Design review of a minibinder against a putative Oliverunavirus tail fiber protein

The starting design was a 79-residue minibinder that laid two helices, joined by a loop, across strands and loops of its target, a putative tail fiber protein from Oliverunavirus.

The target sequence, which may be one domain of that protein: MKLSELFSQLSMGELSNLAMSNEGDGTIMDKWKGKLVVNINSALLAIYSRFELLSKDVLIELSGNRTLYPLEARFAEMNDDSAEIERFIKDGLHDKFTDDVIQITSVQDFTGYQFPINDVEHQYSLFTPQPHVLQVPRPKLGVALSVGYRARHPVIKWDITDNERENQEIILPFFFEDALHNYVAAKVFSSMTGQEHVAKSQELMSYYELNCVNIEDKDLASQTISTTNTVFHKRGFI

The starting binder sequence: SEKLEEYKEVLRLEKDFRKNFEKGMKNKREEFEEFLKNKGGKNPEEDRKKHEEEMAENRKDFEKFMEGFMKTMLPKIAQ

Computed backbone of the complex, before any changes:
């Protein structure tokens, strides 16, 4: 759905009694939209962290001297950072790597061999000392690994100079829409003074949790995994 | 078009892999020569022989990777 549609849904729904919603007419006052985007991004991160909705992979180039490979944008070759930083993440012009990694999930080489991860008894095991950091104990210079990871939703940007900013896409299965609304509204009420707003925030957060539990119990999210960077798979390399 | 962009991307990656590999090989040679200068094993000829064998094996593995990468990534674009 579009960001504009989400604003309309919030105005007519969970935020309808607030001044920002103009009596629930489907509009949000402009001065509040930037703050709502912060809450929207927080909600999307919570949902994407709890459910594996987006999987990506990226090539990393091994060096003989480095054993730790943080999947951070500063190490990507399409980053505008200075050449002083080793750029072992091989991204493309159309798939620029960003700081969107939640957790590394798989690693494979060009032959399709899937490395064991965090198995101290396995000779070829790789390790993740942090969710976004790959440790390669015996890196072979010059070869590449395909690292699969869970990614967060693209950050919704609120740029007042962008006339198309409300056309930004919110990529979310429709059965998460109630969870999204409840979480965003809970955050709005939690920032307001008064015990009735705290109570409303807690109620909405309870609904969010119930939405997520129901989705988990019905196994709906496991059937909706999206992947956008499968270089070895797409090209028949494996 | 999309095929042209994919072809350019594969060529770019090949160039970068080769550049970084040769830089890394140069660094490994410099580190080995520093090792010989500062400590030197009691058997420097044996140490140099082992180093050259390791460098040659790494180059062989790299060229095998590059051949597999290029053979897989180019063919449908070049038709």
């Amino acid at each position: 759905m579009k960001l504009s549609e989400l604003f309309s849904q919030l105005s007519m729904g969970e935020l309808s009694n607030l001044a920002m919603s103009n009596e629930g007419d489907g509009t949000i006052m402009d001065k509040w939209k930037g703050k709502l985007v912060v809450n929207i991004n927080s909600a999307l991160l919570a949902i994407y962290s709890r459910f594996e909705l987006l999987s990506k992979d990226v090539l990393i180039e091994l060096s003989g001297n480095r054993t730790l490979y943080p999947l951070e944008a500063r190490f990507a070759e399409m980053n505008d950072d200075s050449a002083e930083i080793e750029r072992f993440i091989k991204d493309g012009l159309h798939d620029k790597f960003t700081d969107d990694v939640i957790q590394i999930t798989s690693v494979q080489d060009f032959t399709g061999y899937q490395f064991p991860i965090n198995d101290v008894e396995h000779q070829y095991s790789l390790f993740t000392p942090q969710p976004h950091v790959l440790q390669v104990p015996r890196p072979k210079l010059g070869v590449a690994l395909s690292v699969g990871y869970r990614a967060r939703h693209p950050v919704i940007k609120w740029d007042i100079t962008d006339n198309e900013r409300e056309n930004q896409e919110i990529i979310l299965p429709f059965f998460f829409e109630d969870a999204l609304h409840n979480y965003v509204a809970a955050k709005v009420f939690s920032s307001m003074t008064g015990q009735e707003h705290v109570a409303k925030s807690q109620e909405l957060m309870s609904y969010y949790e119930l939405n997520c539990v129901n989705i988990e119990d019905k196994d709906l999210a496991s059937q909706t995994i999206s992947t956008t960077n499968t270089v070895f798979h797409k090209r028949g390399f494996i | 078009s999309e095929k042209l962009e994919e072809y350019k991307e594969v060529l770019r990656l090949e160039k970068d892999f080769r550049k970084n590999f040769e830089k890394g090989m140069k660094n490994k040679r410099e580190e080995f020569e520093e090792f010989l200068k500062n400590k030197g094993g009691k058997n420097p000829e044996e140490d140099r022989k082992k180093h050259e064998e390791e460098m040659a094996e790494n180059r062989k593995d790299f060229e095998k990777f590059m051949e597999g990468f290029m053979k897989t990534m180019l063919p449908k674009i070049a038709q």

All structures and outcomes here are computed: a prediction, not an assay, decided each verdict.

On the binder's first helix, Arg12 formed a salt bridge with target Glu77, while Asp16 sat near that same negative charge. Binder Leu13 leaned on target Lys90, Phe17 lay against target Glu61, Lys90 and Ala144, and Asn20 hydrogen-bonded to target Glu61. Farther along, binder Phe21, Met25 and Lys28 gathered around target Leu141, and Glu31 hydrogen-bonded to target Asn65.

On the second helix, binder Asn58 hydrogen-bonded to the backbone of target Leu141, and Asp61 formed a salt bridge with target Lys140. Binder Phe62 covered target Gly142, and Phe65 rested on target Phe110, Val143 and Ala144. Each variant below carried edits to the binder and was compared with the baseline, the best design up to that point.

With Glu22→Lys and Gly68→Ala, predicted engagement with the target intensified greatly. Position 22 had no lasting target contact in either form. Gly68 had none either, but alanine reached target Phe110, and binder Phe69 joined it there, while Glu31 lost its bond to target Asn65. Alanine adds a methyl group and favors a helix more than glycine does, so it plausibly helped both packing and shape, though its effect was not isolated. Both edits entered the baseline.

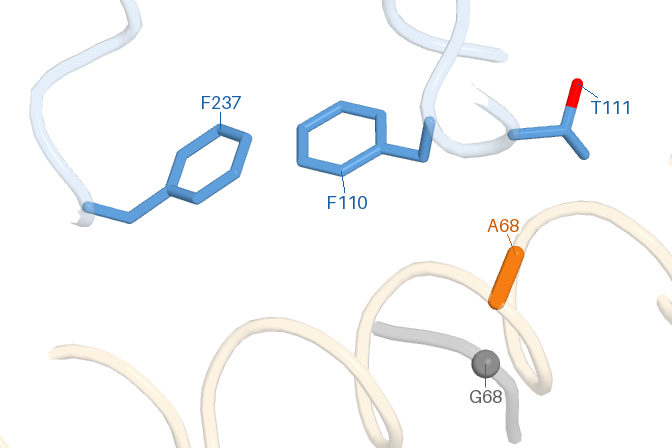
Gly68→Ala beside target Phe110, Thr111 and Phe237, with the old side chain in gray, the new one in orange and target residues in blue. The close-ups each come from a single predicted structure, whose polar contacts are dashed; some don't hold up in repeat predictions, and the text doesn't count them.

For Glu9→Lys with Phe62→Tyr, the prediction was a large setback. Binder Glu9 had lain against target Gly92 and Leu93, near the like charge of Glu77. Lysine removed that repulsion and hydrogen-bonded to the backbone of target Leu93, while tyrosine kept the contact with target Gly142. Binder Glu6 also gained a hydrogen bond to target His94, and Glu57 a salt bridge with target Lys140. These contacts do not explain the loss, although burying the tyrosine hydroxyl may have been costly. Neither edit was kept.

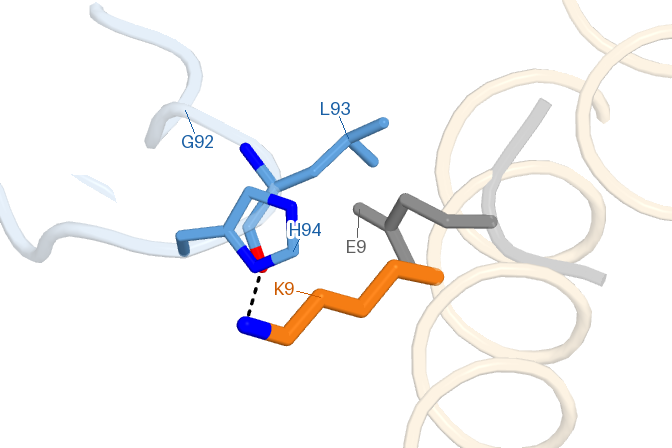
Glu9→Lys with target Gly92, Leu93 and His94.

The computed verdict on Arg12→Gln with Ala68→Ile was strongly detrimental. The variant could not be placed reliably on the target, so its contacts were unknown. Glutamine lacks the charge that had paired Arg12 with target Glu77, and the branched isoleucine may have been too bulky where alanine met target Phe110. Either could have been responsible, and the baseline stood.

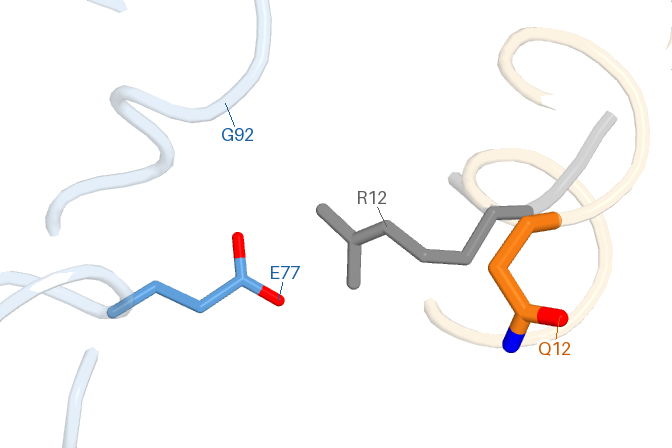
Arg12→Gln, laid onto the baseline pose, near target Glu77 and Gly92.

The Arg12→Ile and Leu13→Phe variant's engagement was predicted to fade sharply, and no dependable binding arrangement emerged. Isoleucine could not replace the salt bridge to target Glu77. Binder Leu13, which in this baseline touched target Leu93, became a larger, rigid ring that may not have fitted. Both edits were dropped.

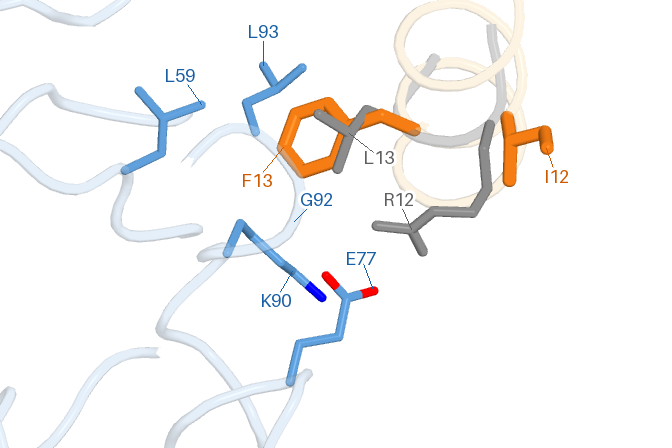
Arg12→Ile and Leu13→Phe, overlaid on the baseline pose, among target Leu59, Glu77, Lys90, Gly92 and Leu93.

Phe17→Trp with Met25→Ile amounted to a large predicted setback, leaving the binder's position uncertain. Tryptophan may have overfilled the space that phenylalanine occupied against target Glu61, Lys90 and Ala144. Isoleucine, shorter and stiffer than methionine, may have struggled to reach target Leu141. The baseline was unchanged.

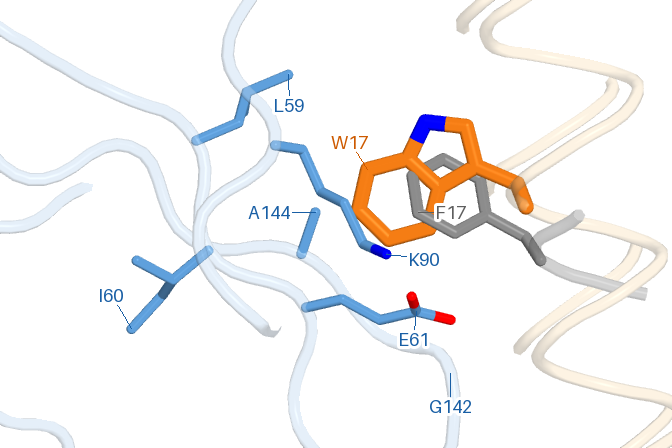
Phe17→Trp among target Leu59, Glu61, Lys90 and Ala144.

Glu9→Met with Arg12→Glu was judged strongly detrimental in the modelling, which gave no trustworthy complex. Methionine removed a negative charge near target Glu77, but glutamate at position 12 put one where the salt bridge had been. Turning that attraction into repulsion was a plausible cause, and the pair was discarded.

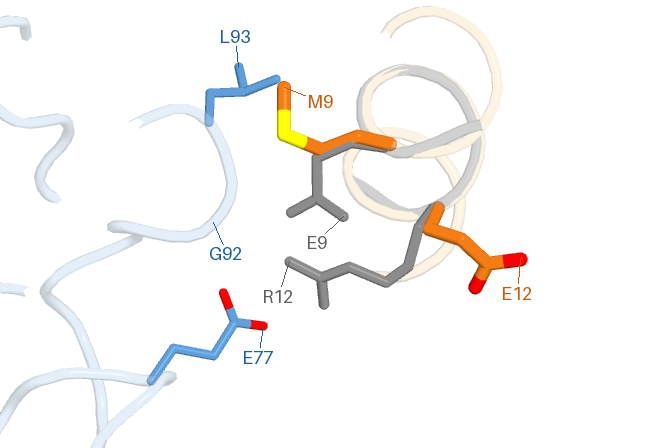
Glu9→Met and Arg12→Glu, placed on the baseline pose, with target Glu77, Gly92 and Leu93.

With Asn20→Glu and Asp61→Glu, expected engagement fell steeply, and the binder had no well-defined placement. Binder Asn20 had hydrogen-bonded to target Glu61, and a glutamate there would probably repel that partner. The edit at the binder's own position 61 kept its charge but lengthened the side chain, which could have disturbed the salt bridge with target Lys140. Neither was carried forward.

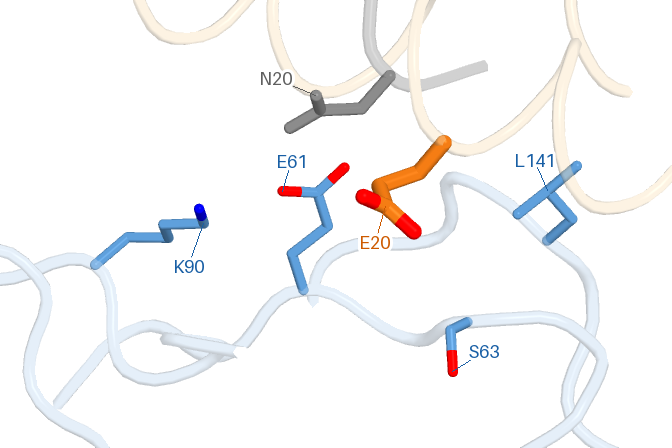
Asn20→Glu near target Glu61, Ser63, Lys90 and Leu141.

Asp16→Glu with Lys76→Arg came out as a predicted setback. Position 16 remained an acid close to target Glu77. Binder Lys76 had made no persistent contact, whereas arginine hydrogen-bonded to the backbone of target Lys234 and Arg235 and lay against the latter. The added contacts did not account for the decline; the longer acid may have worsened the repulsion. The baseline was retained.

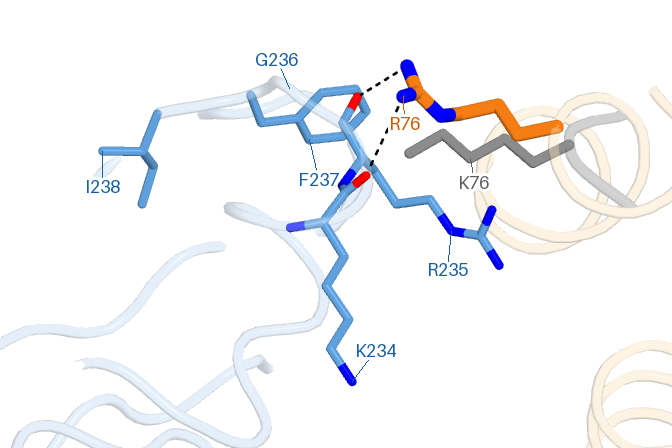
Lys76→Arg beside the target stretch from Lys234 to Ile238.

On Arg12→His with Met25→Phe, the computed verdict was strongly detrimental. Histidine lost the salt bridge to target Glu77 and found no replacement, and phenylalanine only grazed target Leu141, where methionine had packed. Binder Glu31 regained its bond to target Asn65 and Asn58 settled against target Leu141, but Phe69 left target Phe110. The variant was rejected. Every replacement of Arg12 had accompanied a large loss, suggesting that its salt bridge mattered, though each came with a second edit.

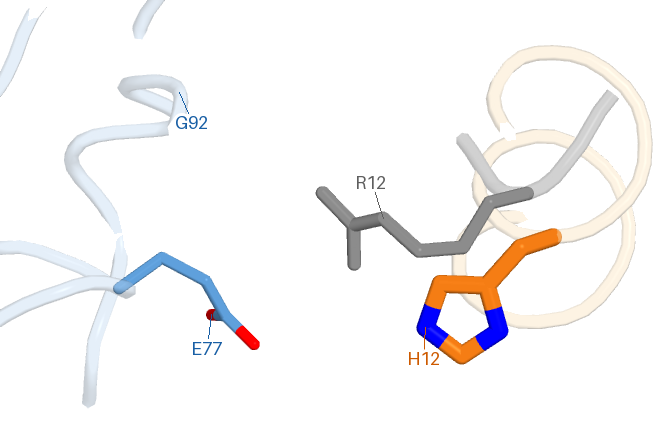
Arg12→His with target Glu77 and Gly92.

The Gly41→Pro and Glu63→Ala variant's engagement was predicted to strengthen. Neither position held a target contact before or after, so any effect was presumably indirect: proline may have stiffened the connecting loop, and alanine may have steadied the second helix. Binder Thr72 gained a hydrogen bond to the backbone of target Phe110, and Met73 met target Phe232. Binder Lys28 traded target Leu141 for a hydrogen bond to target Asn65, and Asn58 lost its bond to the backbone of target Leu141. Both edits joined the baseline.

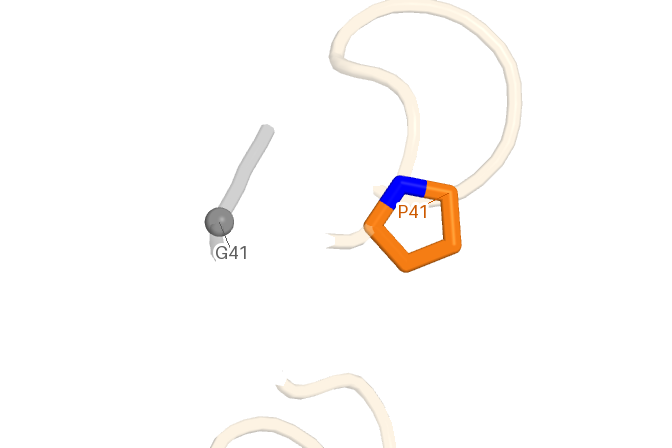
Gly41→Pro, with the old binder laid onto the new pose and no target residue near enough to draw.

For Phe65→His with Ala68→Tyr, the modelled result was a large setback, with no reliable fit to the target. Histidine is smaller and more polar than phenylalanine, and probably suited the nonpolar patch of target Phe110, Val143 and Ala144 less well. Tyrosine may also have crowded target Phe110 where alanine had fitted. Both were set aside.

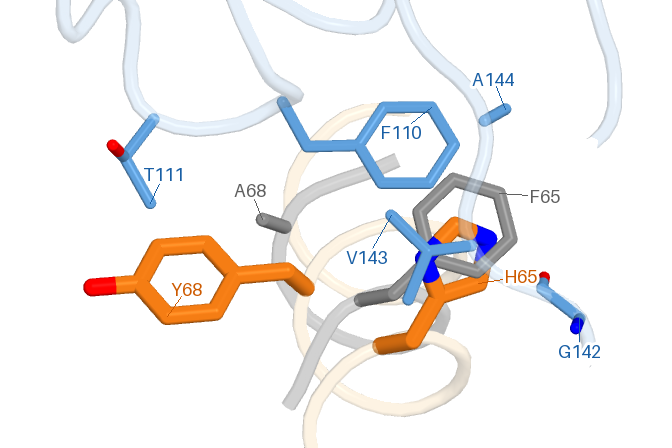
Phe65→His and Ala68→Tyr with target Phe110, Thr111, Val143 and Ala144.

Glu9→Asp with Thr72→Val was predicted to be strongly detrimental. Position 9 only brushed the target loop around Gly92 in either form. Valine resembles threonine in shape but lacks its hydroxyl, and position 72 lost both its hydrogen bond and its packing with target Phe110. The binder shifted, its Phe69 and Met73 also came away from that residue, and its Lys28 moved from target Asn65 back to Leu141. This pattern suggested that Thr72 anchored that end of the helix, without clearing Asp9 of a role. The baseline stood.

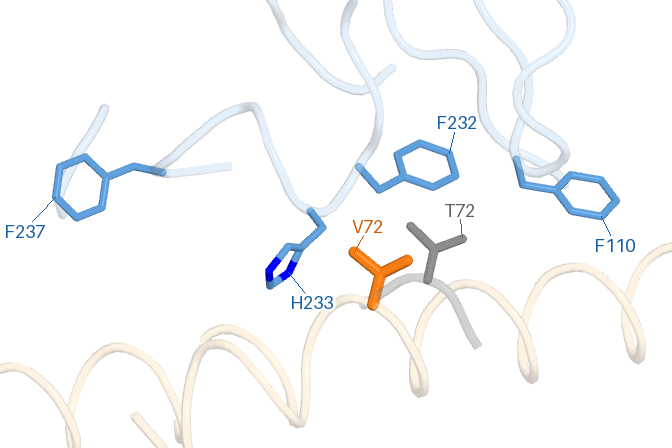
Thr72→Val near target Phe110, Phe232, His233 and Phe237.

With Gly24→Met and Lys76→Ile, modelled engagement weakened greatly, and the binder's placement became doubtful. Gly24 had only skimmed target Leu141, and a long methionine may have needed more room than that gap offered. Lys76 had no stable target contact to lose, though isoleucine could have affected the helix itself. Neither edit was kept.

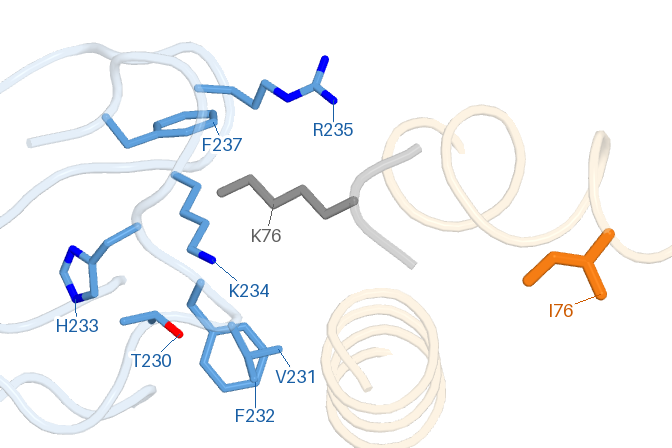
Lys76→Ile, laid onto the baseline pose, alongside target Thr230 through Arg235 and Phe237.

Leu13→Tyr with Phe69→Val was a large computed setback and yielded no credible arrangement. In this baseline, binder Leu13 sat against target Lys90 and Phe232, where tyrosine would add bulk and a polar group. Valine was probably too short to reach target Phe110 as Phe69 had, and it is less suited to a helix. The pair was dropped.

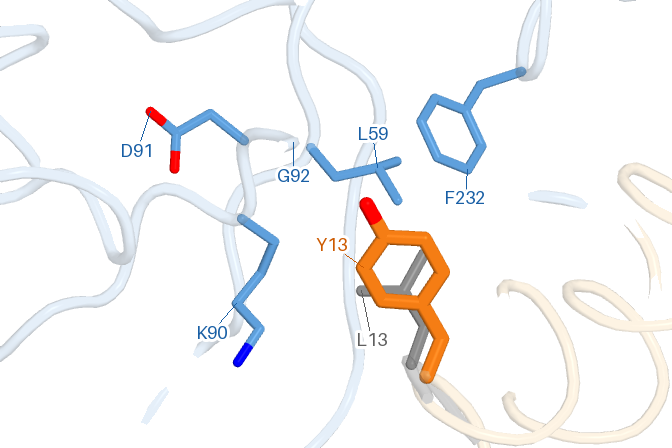
Leu13→Tyr, overlaid on the baseline pose, with target Leu59, Lys90, Asp91, Gly92 and Phe232.

The predicted verdict on Phe17→Val with Asn58→Arg was strongly detrimental, and the complex was left unresolved. Valine would cover much less of the surface formed by target Glu61, Lys90 and Ala144. Binder Asn58 had been only lightly touching target Leu141, and arginine would bring a long, positive side chain to a target loop that already carried Lys140. Either change might have hurt, and the baseline was unchanged.

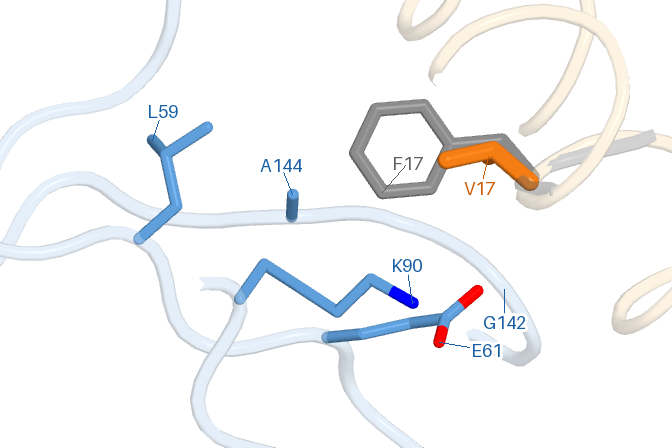
Phe17→Val, placed on the baseline pose, among target Leu59, Glu61, Lys90, Gly142 and Ala144.

The Gly24→Ala and Pro75→Ala variant's engagement was expected to intensify. Alanine at position 24 turned a glancing contact with target Leu141 into real packing, and binder Lys28 returned to that leucine, giving up its bond to target Asn65. A methyl group may have filled a gap too small for methionine. Position 75 had no regular contact either way, but removing proline could have made the second helix more even. The two contributions could not be separated, and both edits entered the baseline.

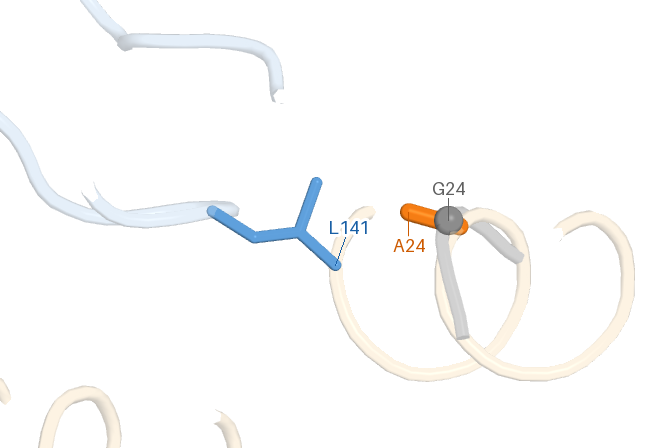
Gly24→Ala beside target Leu141.

For Phe17→Trp with Ala68→Lys, the prediction was a large setback, without a dependable binding position. Tryptophan had now appeared in two such variants, reinforcing the suspicion that it fitted poorly against target Glu61, Lys90 and Ala144. Lysine, however, also put a long, charged side chain where alanine had met the ring of target Phe110. Neither edit was adopted.

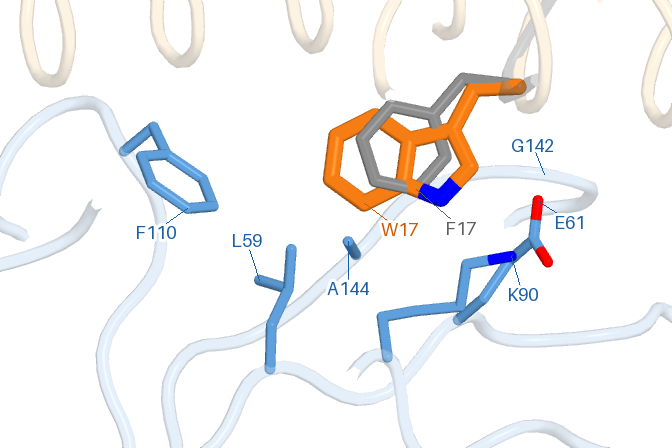
Phe17→Trp, laid onto the baseline pose, with target Glu61, Lys90, Phe110 and Ala144.

Phe69→Val with Lys76→His was judged strongly detrimental in the modelling, and the binder could not be positioned with any certainty. Lys76 had held no lasting contact, whereas Phe69 had rested on target Phe110. Both variants containing Val69 fared badly, making the missing ring the likelier cause, although no variant that replaced Lys76 had improved either. The baseline was retained.

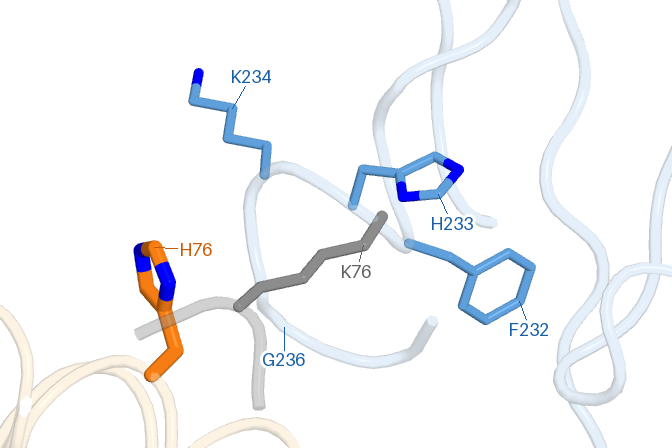
Lys76→His near target Phe232, His233, Lys234 and Gly236.

The best design overall carried Glu22→Lys, Gly24→Ala, Gly41→Pro, Glu63→Ala, Gly68→Ala and Pro75→Ala. It was predicted to engage the target far better than the starting design, and its interface was modelled with confidence.

The final binder sequence: SEKLEEYKEVLRLEKDFRKNFKKAMKNKREEFEEFLKNKGPKNPEEDRKKHEEEMAENRKDFAKFMEAFMKTMLAKIAQ

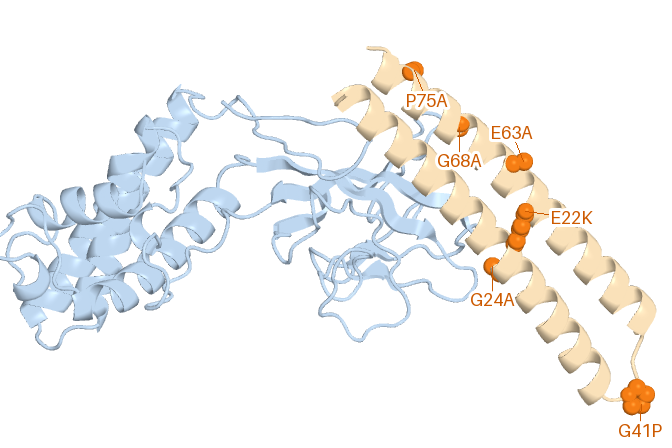
The whole final complex, with the target in pale blue, the binder in pale orange and the side chains that differ from the start as orange spheres.

The predictions favored a binder that fitted closely around target Leu141 and Phe110. Binder Phe21, Ala24, Met25, Lys28 and Asn58 surrounded the leucine, with Asp61 and Phe62 on neighboring target Lys140 and Gly142. Binder Phe65, Ala68, Phe69 and Thr72 gathered on target Phe110, with Thr72 also hydrogen-bonding to its backbone. The preferred pattern was phenylalanine at 62, 65 and 69, small alanines at 24 and 68, and a hydroxyl at 72. Along the target's charged surface, the predictions favored binder arginine at 12 opposite target Glu77, leucine at 13 and phenylalanine at 17 against target Lys90, and a neutral hydrogen-bonding asparagine at 20 beside target Glu61.

Because edits came in pairs, each single-position preference is an inference. With that limit, the predictions argued against removing the positive charge at binder position 12, adding an acid at 20, resizing the side chain at 17, enlarging those at 13, 24 or 68, replacing Met25, or making the second helix's contacting rings smaller or more polar. Extra polar contacts at the edges did not guarantee a gain. What the predictions favored was keeping the aromatic contacts and the Arg12 salt bridge intact, while using alanine in place of helical glycine or proline and placing proline in the connecting loop.